# Substitutions in a minibinder against a putative HAD hydrolase

The target, a putative HAD superfamily hydrolase from Prosthecobacter: MSRPLISFDAAGTLIQVSQPVGRTYAEFAARHGIQVDETALKRAFKSLWGQIPPPHRPEGVKADDDERSWWQQLAARVFETALGTAIPREVFEPLFDGLYRHFAQPEAWIVFDDVKPVLDDLAQDHALCVLSNFDRRLLQILEGHEMTSYFSHVILSSEVGAAKPHPRMFDTALRLMEATPEESWHVGDDDHCDIQGARVLGWKAFAVSRPEQSLWHLLEKVREK

The starting binder, 63 residues long: MSDDEKLSPAEIARFVMHSWPEEIQRPGESDDDRIARVAKVLMERNGWTEEQAREAVREVLAE

Modelled complex:
Amino acid sequence: MSRPLISFDAAGTLIQVSQPVGRTYAEFAARHGIQVDETALKRAFKSLWGQIPPPHRPEGVKADDDERSWWQQLAARVFETALGTAIPREVFEPLFDGLYRHFAQPEAWIVFDDVKPVLDDLAQDHALCVLSNFDRRLLQILEGHEMTSYFSHVILSSEVGAAKPHPRMFDTALRLMEATPEESWHVGDDDHCDIQGARVLGWKAFAVSRPEQSLWHLLEKVREK
Amino acid sequence: MSDDEKLSPAEIARFVMHSWPEEIQRPGESDDDRIARVAKVLMERNGWTEEQAREAVREVLAE
Repeated sequence: MSRPLISFDAAGTLIQVSQPVGRTYAEFAARHGIQVDETALKRAFKSLWGQIPPPHRPEGVKADDDERSWWQQLAARVFETALGTAIPREVFEPLFDGLYRHFAQPEAWIVFDDVKPVLDDLAQDHALCVLSNFDRRLLQILEGHEMTSYFSHVILSSEVGAAKPHPRMFDTALRLMEATPEESWHVGDDDHCDIQGARVLGWKAFAVSRPEQSLWHLLEKVREK
Repeated sequence: MSDDEKLSPAEIARFVMHSWPEEIQRPGESDDDRIARVAKVLMERNGWTEEQAREAVREVLAE
């Protein structure tokens, strides 16, 4: 393939949750008879996000449960922190099952307004992929938002067995897309995982920080000569 | 934001040594053994000479 590569992160770059995670957690808890403060859930989620190590597996070993157990561990700790006590297992299990399925739904996510117009333009002369710390639920989210056809590959940490900024993610993208790092862009909103992770490997990187740095600015940058 | 700005060898080595699980210091590993191990990875990925790679790793360890 002779077309230069642009790879995109998903959450925070192409899509975002349709409402705050803390609100969704509180709503599902209420359905199971548990009252919990939305703001406490938001704080707990943010605090704990960096404390549970990302999934990592030997090369070639995929997540057999689409990272469900990893998310269950995080969610349990989020609720325990926000409530000050653990939710009994028999209540927590169906609560979490609902949350896990909810975030698999296209309606749980919205597409940023600049995404489709910019992808329409870039697809004319670039090969596009998704490169995301995500699991196979992303596939149905993209399909439900009619974005699958833009991307030759959707590359998921759950399938690769390592998460950005691990080089295996970027190496996988280059191999599948038949691209070289010096002619490739990675686009994302996380400085560590996306920007520095790509730059260390010789890729070009573009930081999304809306509205100041949107995909319209990416388009300008890519077209710059 | 400039995409033309290149990372220094030390910046690359620092990221590798802190952020790639396989390149974090191993239990009981001497600095000399770590220098040799990480330099090999940097040579393979960046096309650096052994001396360039070793110097970059030594710089990070001196921090």

The site spanned helices, loops and a sheet edge of the target. Binder Phe15 lay among target Pro165, His192, Gln196, Gly197 and Val200, with binder Leu7 nearby on Arg199 and Val200. The binder's Trp20, Pro21, Glu22 and Arg45 covered the target's His166, Pro167, Asp171 and Leu201, while binder Asp3 touched target Trp185.

All structures and binding changes here came from computation, and none was checked by experiment. Each mutant was built on and compared with the working design, the best up to that point.

## 1. p.Phe15Trp

With p.Phe15Trp introduced, predicted affinity fell sharply. The phenyl ring, on the binder's first helix, had fitted between target Pro165 and the helix bearing Gly197 and Val200. The mutant could not be placed reliably, perhaps because that hollow was too small for an indole.

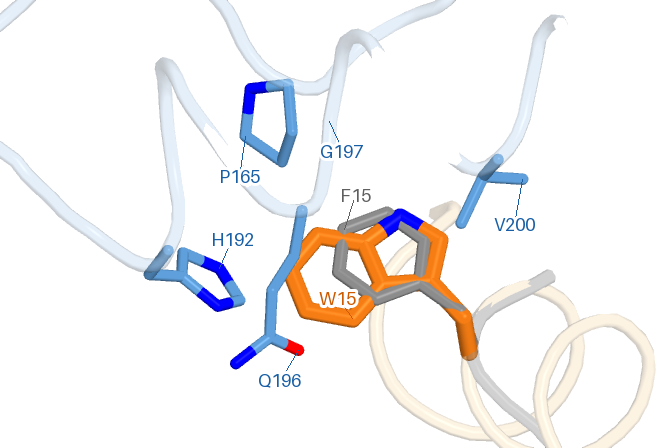
Binder p.Phe15Trp (old side chain gray, new orange) with target Pro165, His192, Gln196, Gly197 and Val200 (blue). Throughout, dashed lines are the polar contacts of just the one model drawn; a bond that most other predictions lack is treated as absent in the text.

## 2. p.Leu7Trp

Binding after p.Leu7Trp was predicted to be weaker. Tryptophan kept this loop position's contacts with target Arg199 and Val200 and added Gln196, while binder Ile12 settled against Val200. Those gains did not explain the decline.

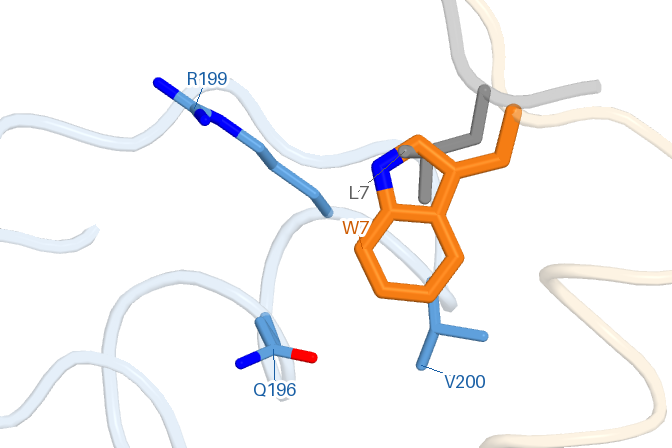
Binder p.Leu7Trp with target Gln196, Arg199 and Val200.

## 3. p.Glu22Met

The p.Glu22Met mutant was expected to bind far less tightly than the working design. The loop glutamate had rested against target His166 and hydrogen-bonded to it. Methionine lay on target Pro167 instead, apparently a poor exchange for the polar contact.

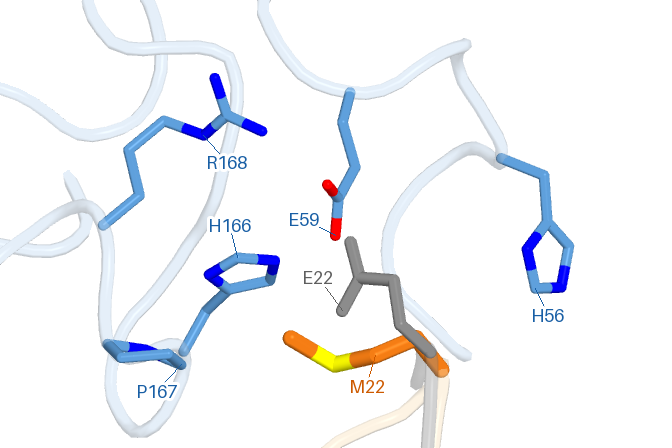
Binder p.Glu22Met with target His56, Glu59, His166, Pro167 and Arg168.

## 4. p.Glu22Asn

With p.Glu22Asn in place, computed affinity dropped steeply. Asparagine only grazed target His56 and His166, and the hydrogen bond was gone. Polarity alone seemed insufficient: the position probably needed glutamate's reach, its charge or both.

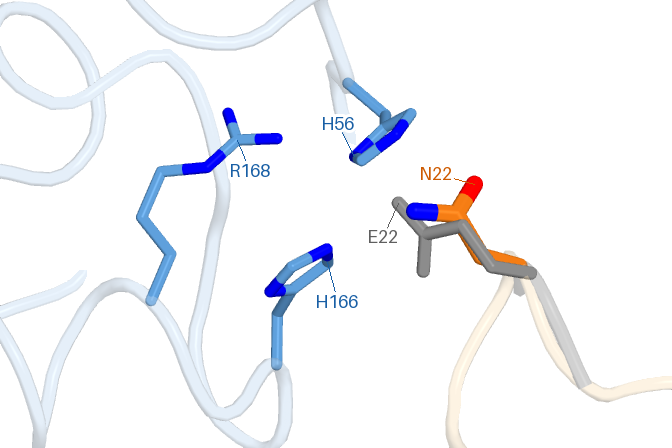
Binder p.Glu22Asn with target His56, His166 and Arg168.

## 5. p.Trp20Ile

Modelled binding after p.Trp20Ile was much weaker. The indole had spanned target Pro167 and Leu201, whereas isoleucine met His166 and Pro167. The binder shifted, losing Glu5's backbone hydrogen bond to target Arg199 and Pro21's contact with His166. The broad ring had probably helped set its orientation.

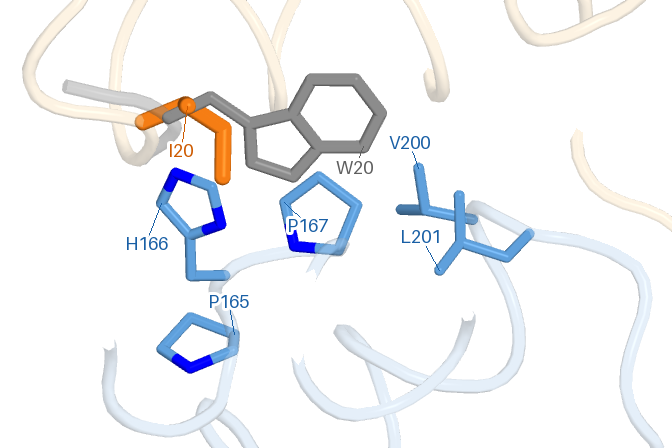
Binder p.Trp20Ile with target Pro165, His166, Pro167, Val200 and Leu201.

## 6. p.Ile12Gly

For p.Ile12Gly, binding was expected to decrease greatly. Ile12 had only brushed target Val200, yet without it no dependable binding arrangement emerged. Glycine removes hydrophobic bulk and tends to destabilize helices, so the damage may have been to the binder's own first helix.

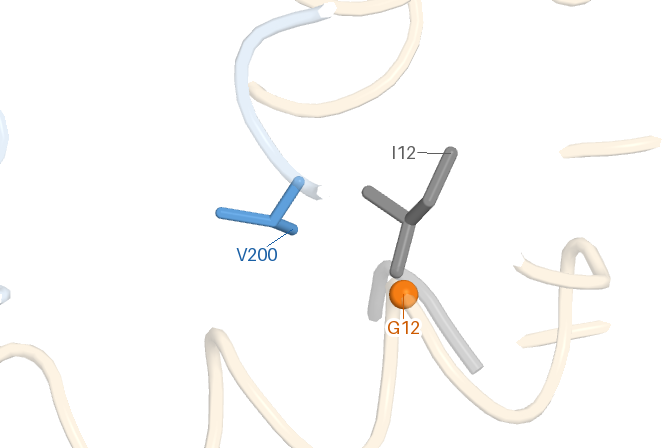
Binder p.Ile12Gly with target Val200.

## 7. p.Leu7Lys

Introducing p.Leu7Lys cut predicted affinity severely. Lysine left target Val200 and merely skimmed Gln196 and Arg199, and binder Glu5 lost its backbone hydrogen bond to Arg199. A flexible, charged side chain was probably a poor cover for the valine.

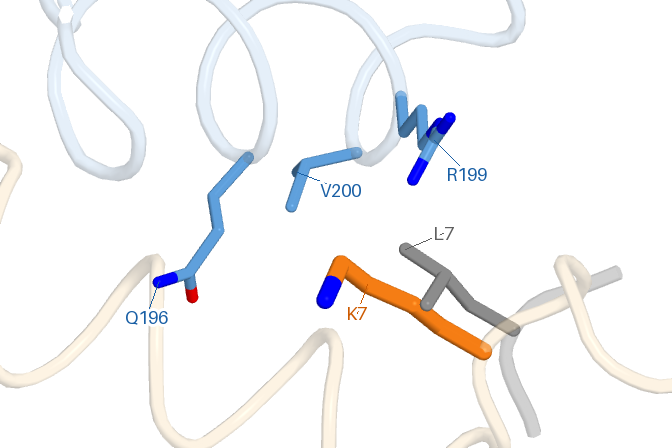
Binder p.Leu7Lys with target Gln196, Arg199 and Val200.

## 8. p.Asp3Tyr

Binding after p.Asp3Tyr was predicted to be stronger, and this mutant became the working design. Aspartate, in the binder's N-terminal strand, had touched target Trp185. Tyrosine lay against Ile195, Arg199 and Ala205, with a backbone-to-backbone hydrogen bond to Ala205. Binder Met1 paired likewise with target Ala207, and binder Ser2 met Trp185 and Phe206. The ring seemed to offer a better nonpolar surface and to seat the strand along the target's sheet.

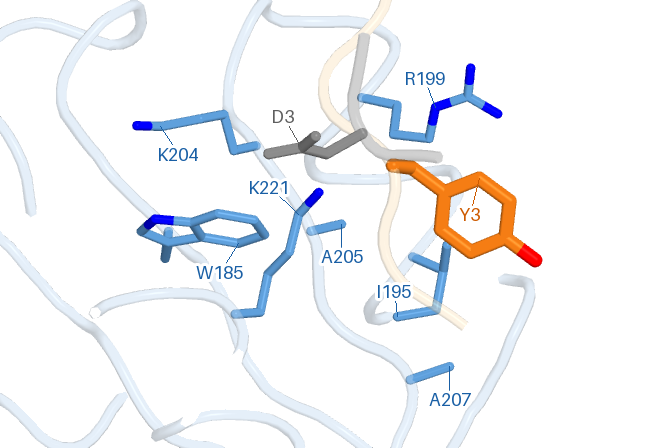
Binder p.Asp3Tyr with target Trp185, Ile195, Arg199, Lys204, Ala205, Ala207 and Lys221.

## 9. p.Leu7Tyr

Adding p.Leu7Tyr was expected to reduce binding drastically. Where leucine had fitted against target Arg199 and Val200, tyrosine left the complex too uncertain to read contacts from. Its rigid, hydroxyl-tipped ring may have suited the spot poorly.

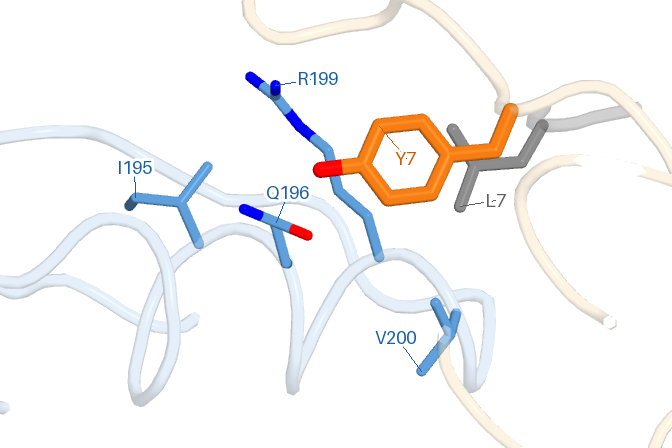
Binder p.Leu7Tyr with target Ile195, Gln196, Arg199 and Val200.

## 10. p.Pro21Asp

With p.Pro21Asp introduced, modelled affinity plunged. Proline had leaned on target His166, but aspartate found no lasting partner. Binder Glu22 also lost a hydrogen bond to target His56, and binder Arg45 left Pro167. Proline's rigidity had probably held this loop in shape.

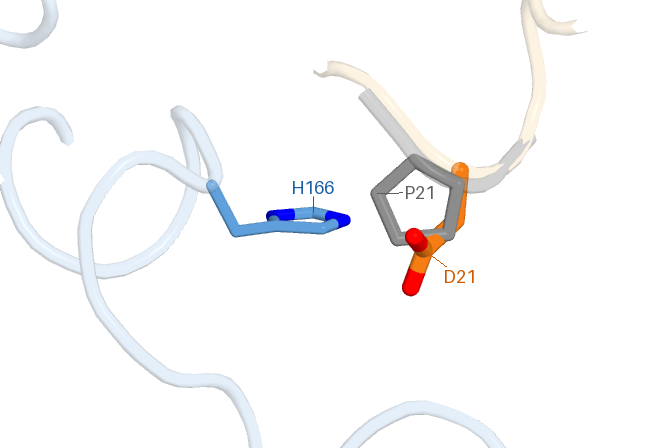
Binder p.Pro21Asp with target His166.

## 11. p.Leu7His

Computed binding after p.Leu7His was far weaker. The more polar histidine left target Val200 and scarcely reached Arg199. Binder Met1 and Ser2 lost their hold on target Ala207, Trp185 and Phe206, which a new hydrogen bond from binder Trp20 to target Pro165's backbone apparently could not offset.

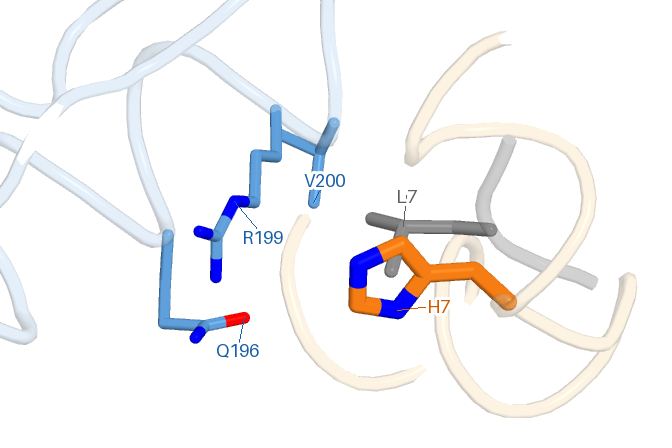
Binder p.Leu7His with target Gln196, Arg199 and Val200.

## 12. p.Tyr3Leu

The p.Tyr3Leu mutant was expected to stay about level with the working design, which kept its tyrosine. Leucine still covered target Ile195 and Arg199, although the strand lost its pairing with Ala205 and Ala207 and its contacts with Trp185 and Phe206. This suggested that nonpolar cover mattered more here than the pairing did.

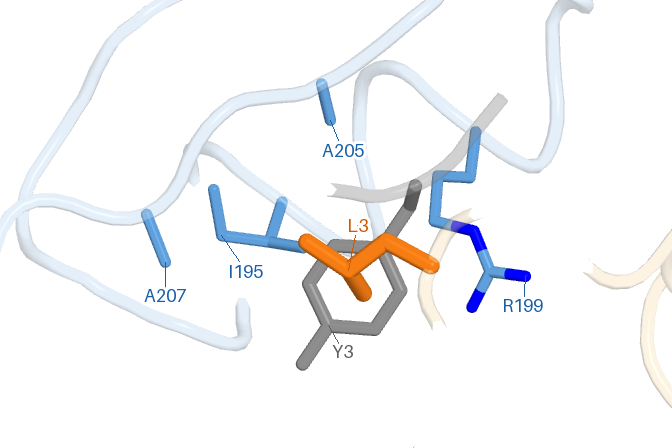
Binder p.Tyr3Leu with target Ile195, Arg199, Ala205 and Ala207.

## 13. p.Arg45His

With p.Arg45His on the binder's second helix, predicted affinity fell. Histidine kept the contacts with target Pro167 and Leu201, but the salt bridge to Asp171 became a hydrogen bond. Binder Trp20 and Asn46 gained hydrogen bonds to the target backbone at Pro165 and Val200, respectively, yet the lost charge pairing seemingly counted for more.

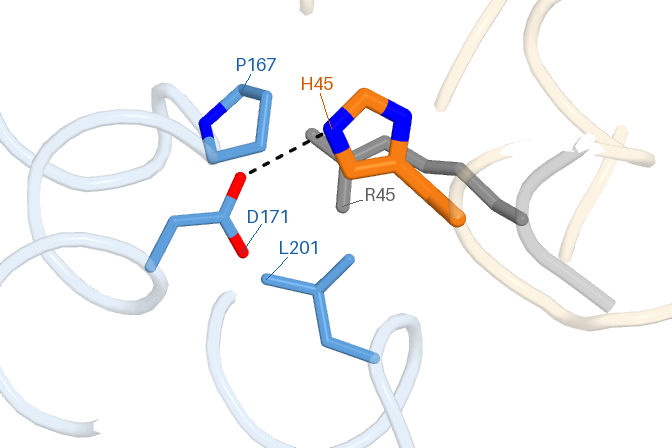
Binder p.Arg45His with target Pro167, Asp171 and Leu201.

## 14. p.Leu7Glu

Binding after p.Leu7Glu was modelled as much weaker. Glutamate stayed against target Arg199 but formed no salt bridge and left Val200, probably a costly loss of nonpolar contact. Binder Met1 and Ser2 again lost their hold on the sheet, although binder Tyr3 reached target Phe206 and Lys221 and binder Trp20 bonded to Pro165's backbone.

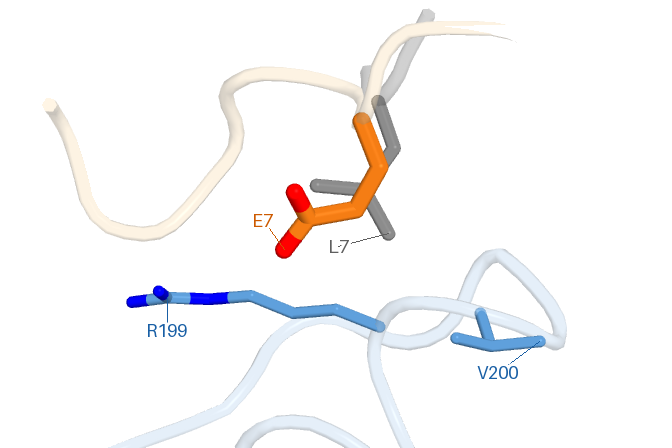
Binder p.Leu7Glu with target Arg199 and Val200.

## 15. p.Leu7Lys

Revisited with Tyr3 present, p.Leu7Lys was again expected to decrease binding greatly. Lysine traded leucine's contacts with target Arg199 and Val200 for a hydrogen bond to Gln196. The binder's strand lost Ala207, Trp185 and Phe206, instead making backbone hydrogen bonds to Arg199 and touching Lys221. New polar contacts seemed no replacement for leucine's fit.

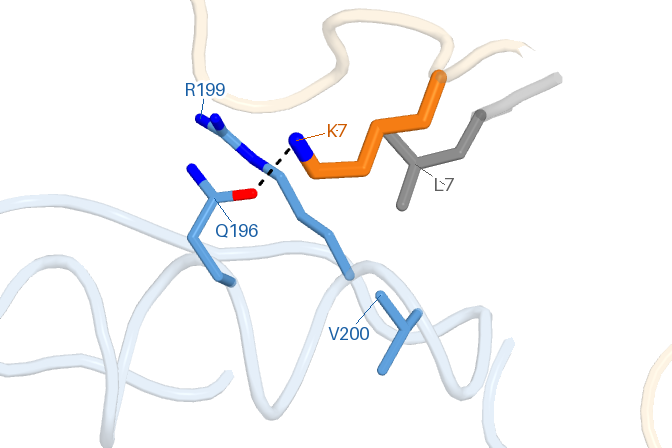
Binder p.Leu7Lys with target Gln196, Arg199 and Val200.

## 16. p.Ser2Ala

With p.Ser2Ala introduced, predicted affinity rose, and the substitution joined the working design. Both serine and alanine sat against target Trp185, Phe206 and Lys221, so the contacts gave no explanation. A plain methyl group may simply have suited the aromatic surroundings better than a hydroxyl.

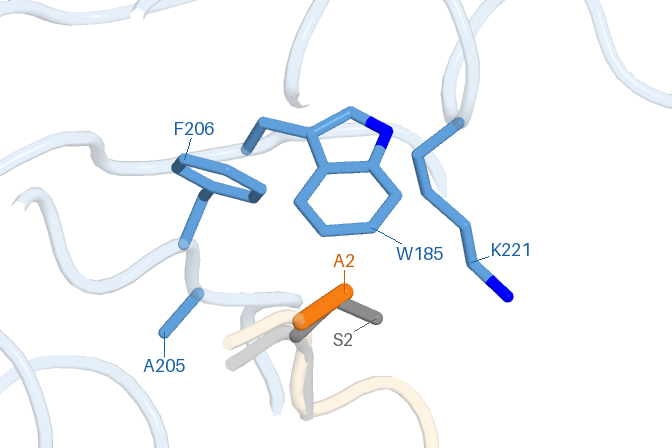
Binder p.Ser2Ala with target Trp185, Ala205, Phe206 and Lys221.

## 17. p.Val16Phe

Binding after p.Val16Phe was predicted to be far weaker. Like valine, phenylalanine made only marginal contact with target Val200. Meanwhile binder Ile12, Pro21 and Arg45 lost target Val200, His166 and Pro167, respectively, suggesting that extra bulk on the first helix had displaced its neighbors.

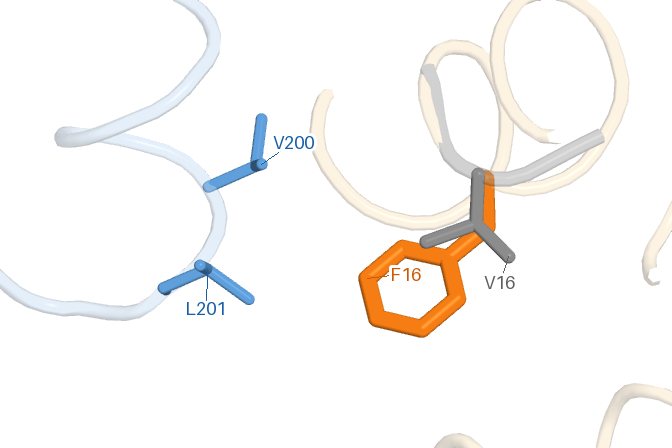
Binder p.Val16Phe with target Val200 and Leu201.

## The resulting design

The best design carried p.Ser2Ala and p.Asp3Tyr. It was predicted to bind far better than the starting binder, through a confidently modelled interface.

Its sequence: MAYDEKLSPAEIARFVMHSWPEEIQRPGESDDDRIARVAKVLMERNGWTEEQAREAVREVLAE

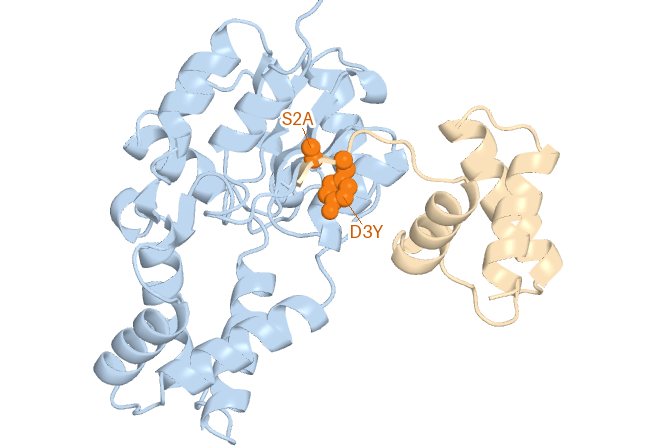
The final complex, with the target pale blue, the binder pale orange and the side chains that differ from the start as orange spheres.

## What this target wanted

At the target's sheet edge, the predictions favored alanine over serine at binder position 2, against Trp185 and Phe206. Position 3 called for a sizable hydrophobic side chain over Ile195 and Arg199, with tyrosine and leucine about equal.

Around target Val200, they favored binder Leu7, Ile12 and Phe15. Every aromatic or charged replacement tried at position 7 lowered predicted binding, tryptophan least. Glycine at 12 and greater bulk at 15 or 16 were also changes to avoid, even though Ile12 and Val16 had lain at the margin of the interface.

Around target Pro167, the models preferred binder Trp20 as a broad ring reaching Leu201, Pro21 as a rigid loop residue against His166, Glu22 as a long acidic partner for His56 and His166, and Arg45 as a positive charge for Asp171. Overall, they favored preserving this core and the nonpolar fit on Val200, and making the binder's N-terminal strand more hydrophobic where it met the target.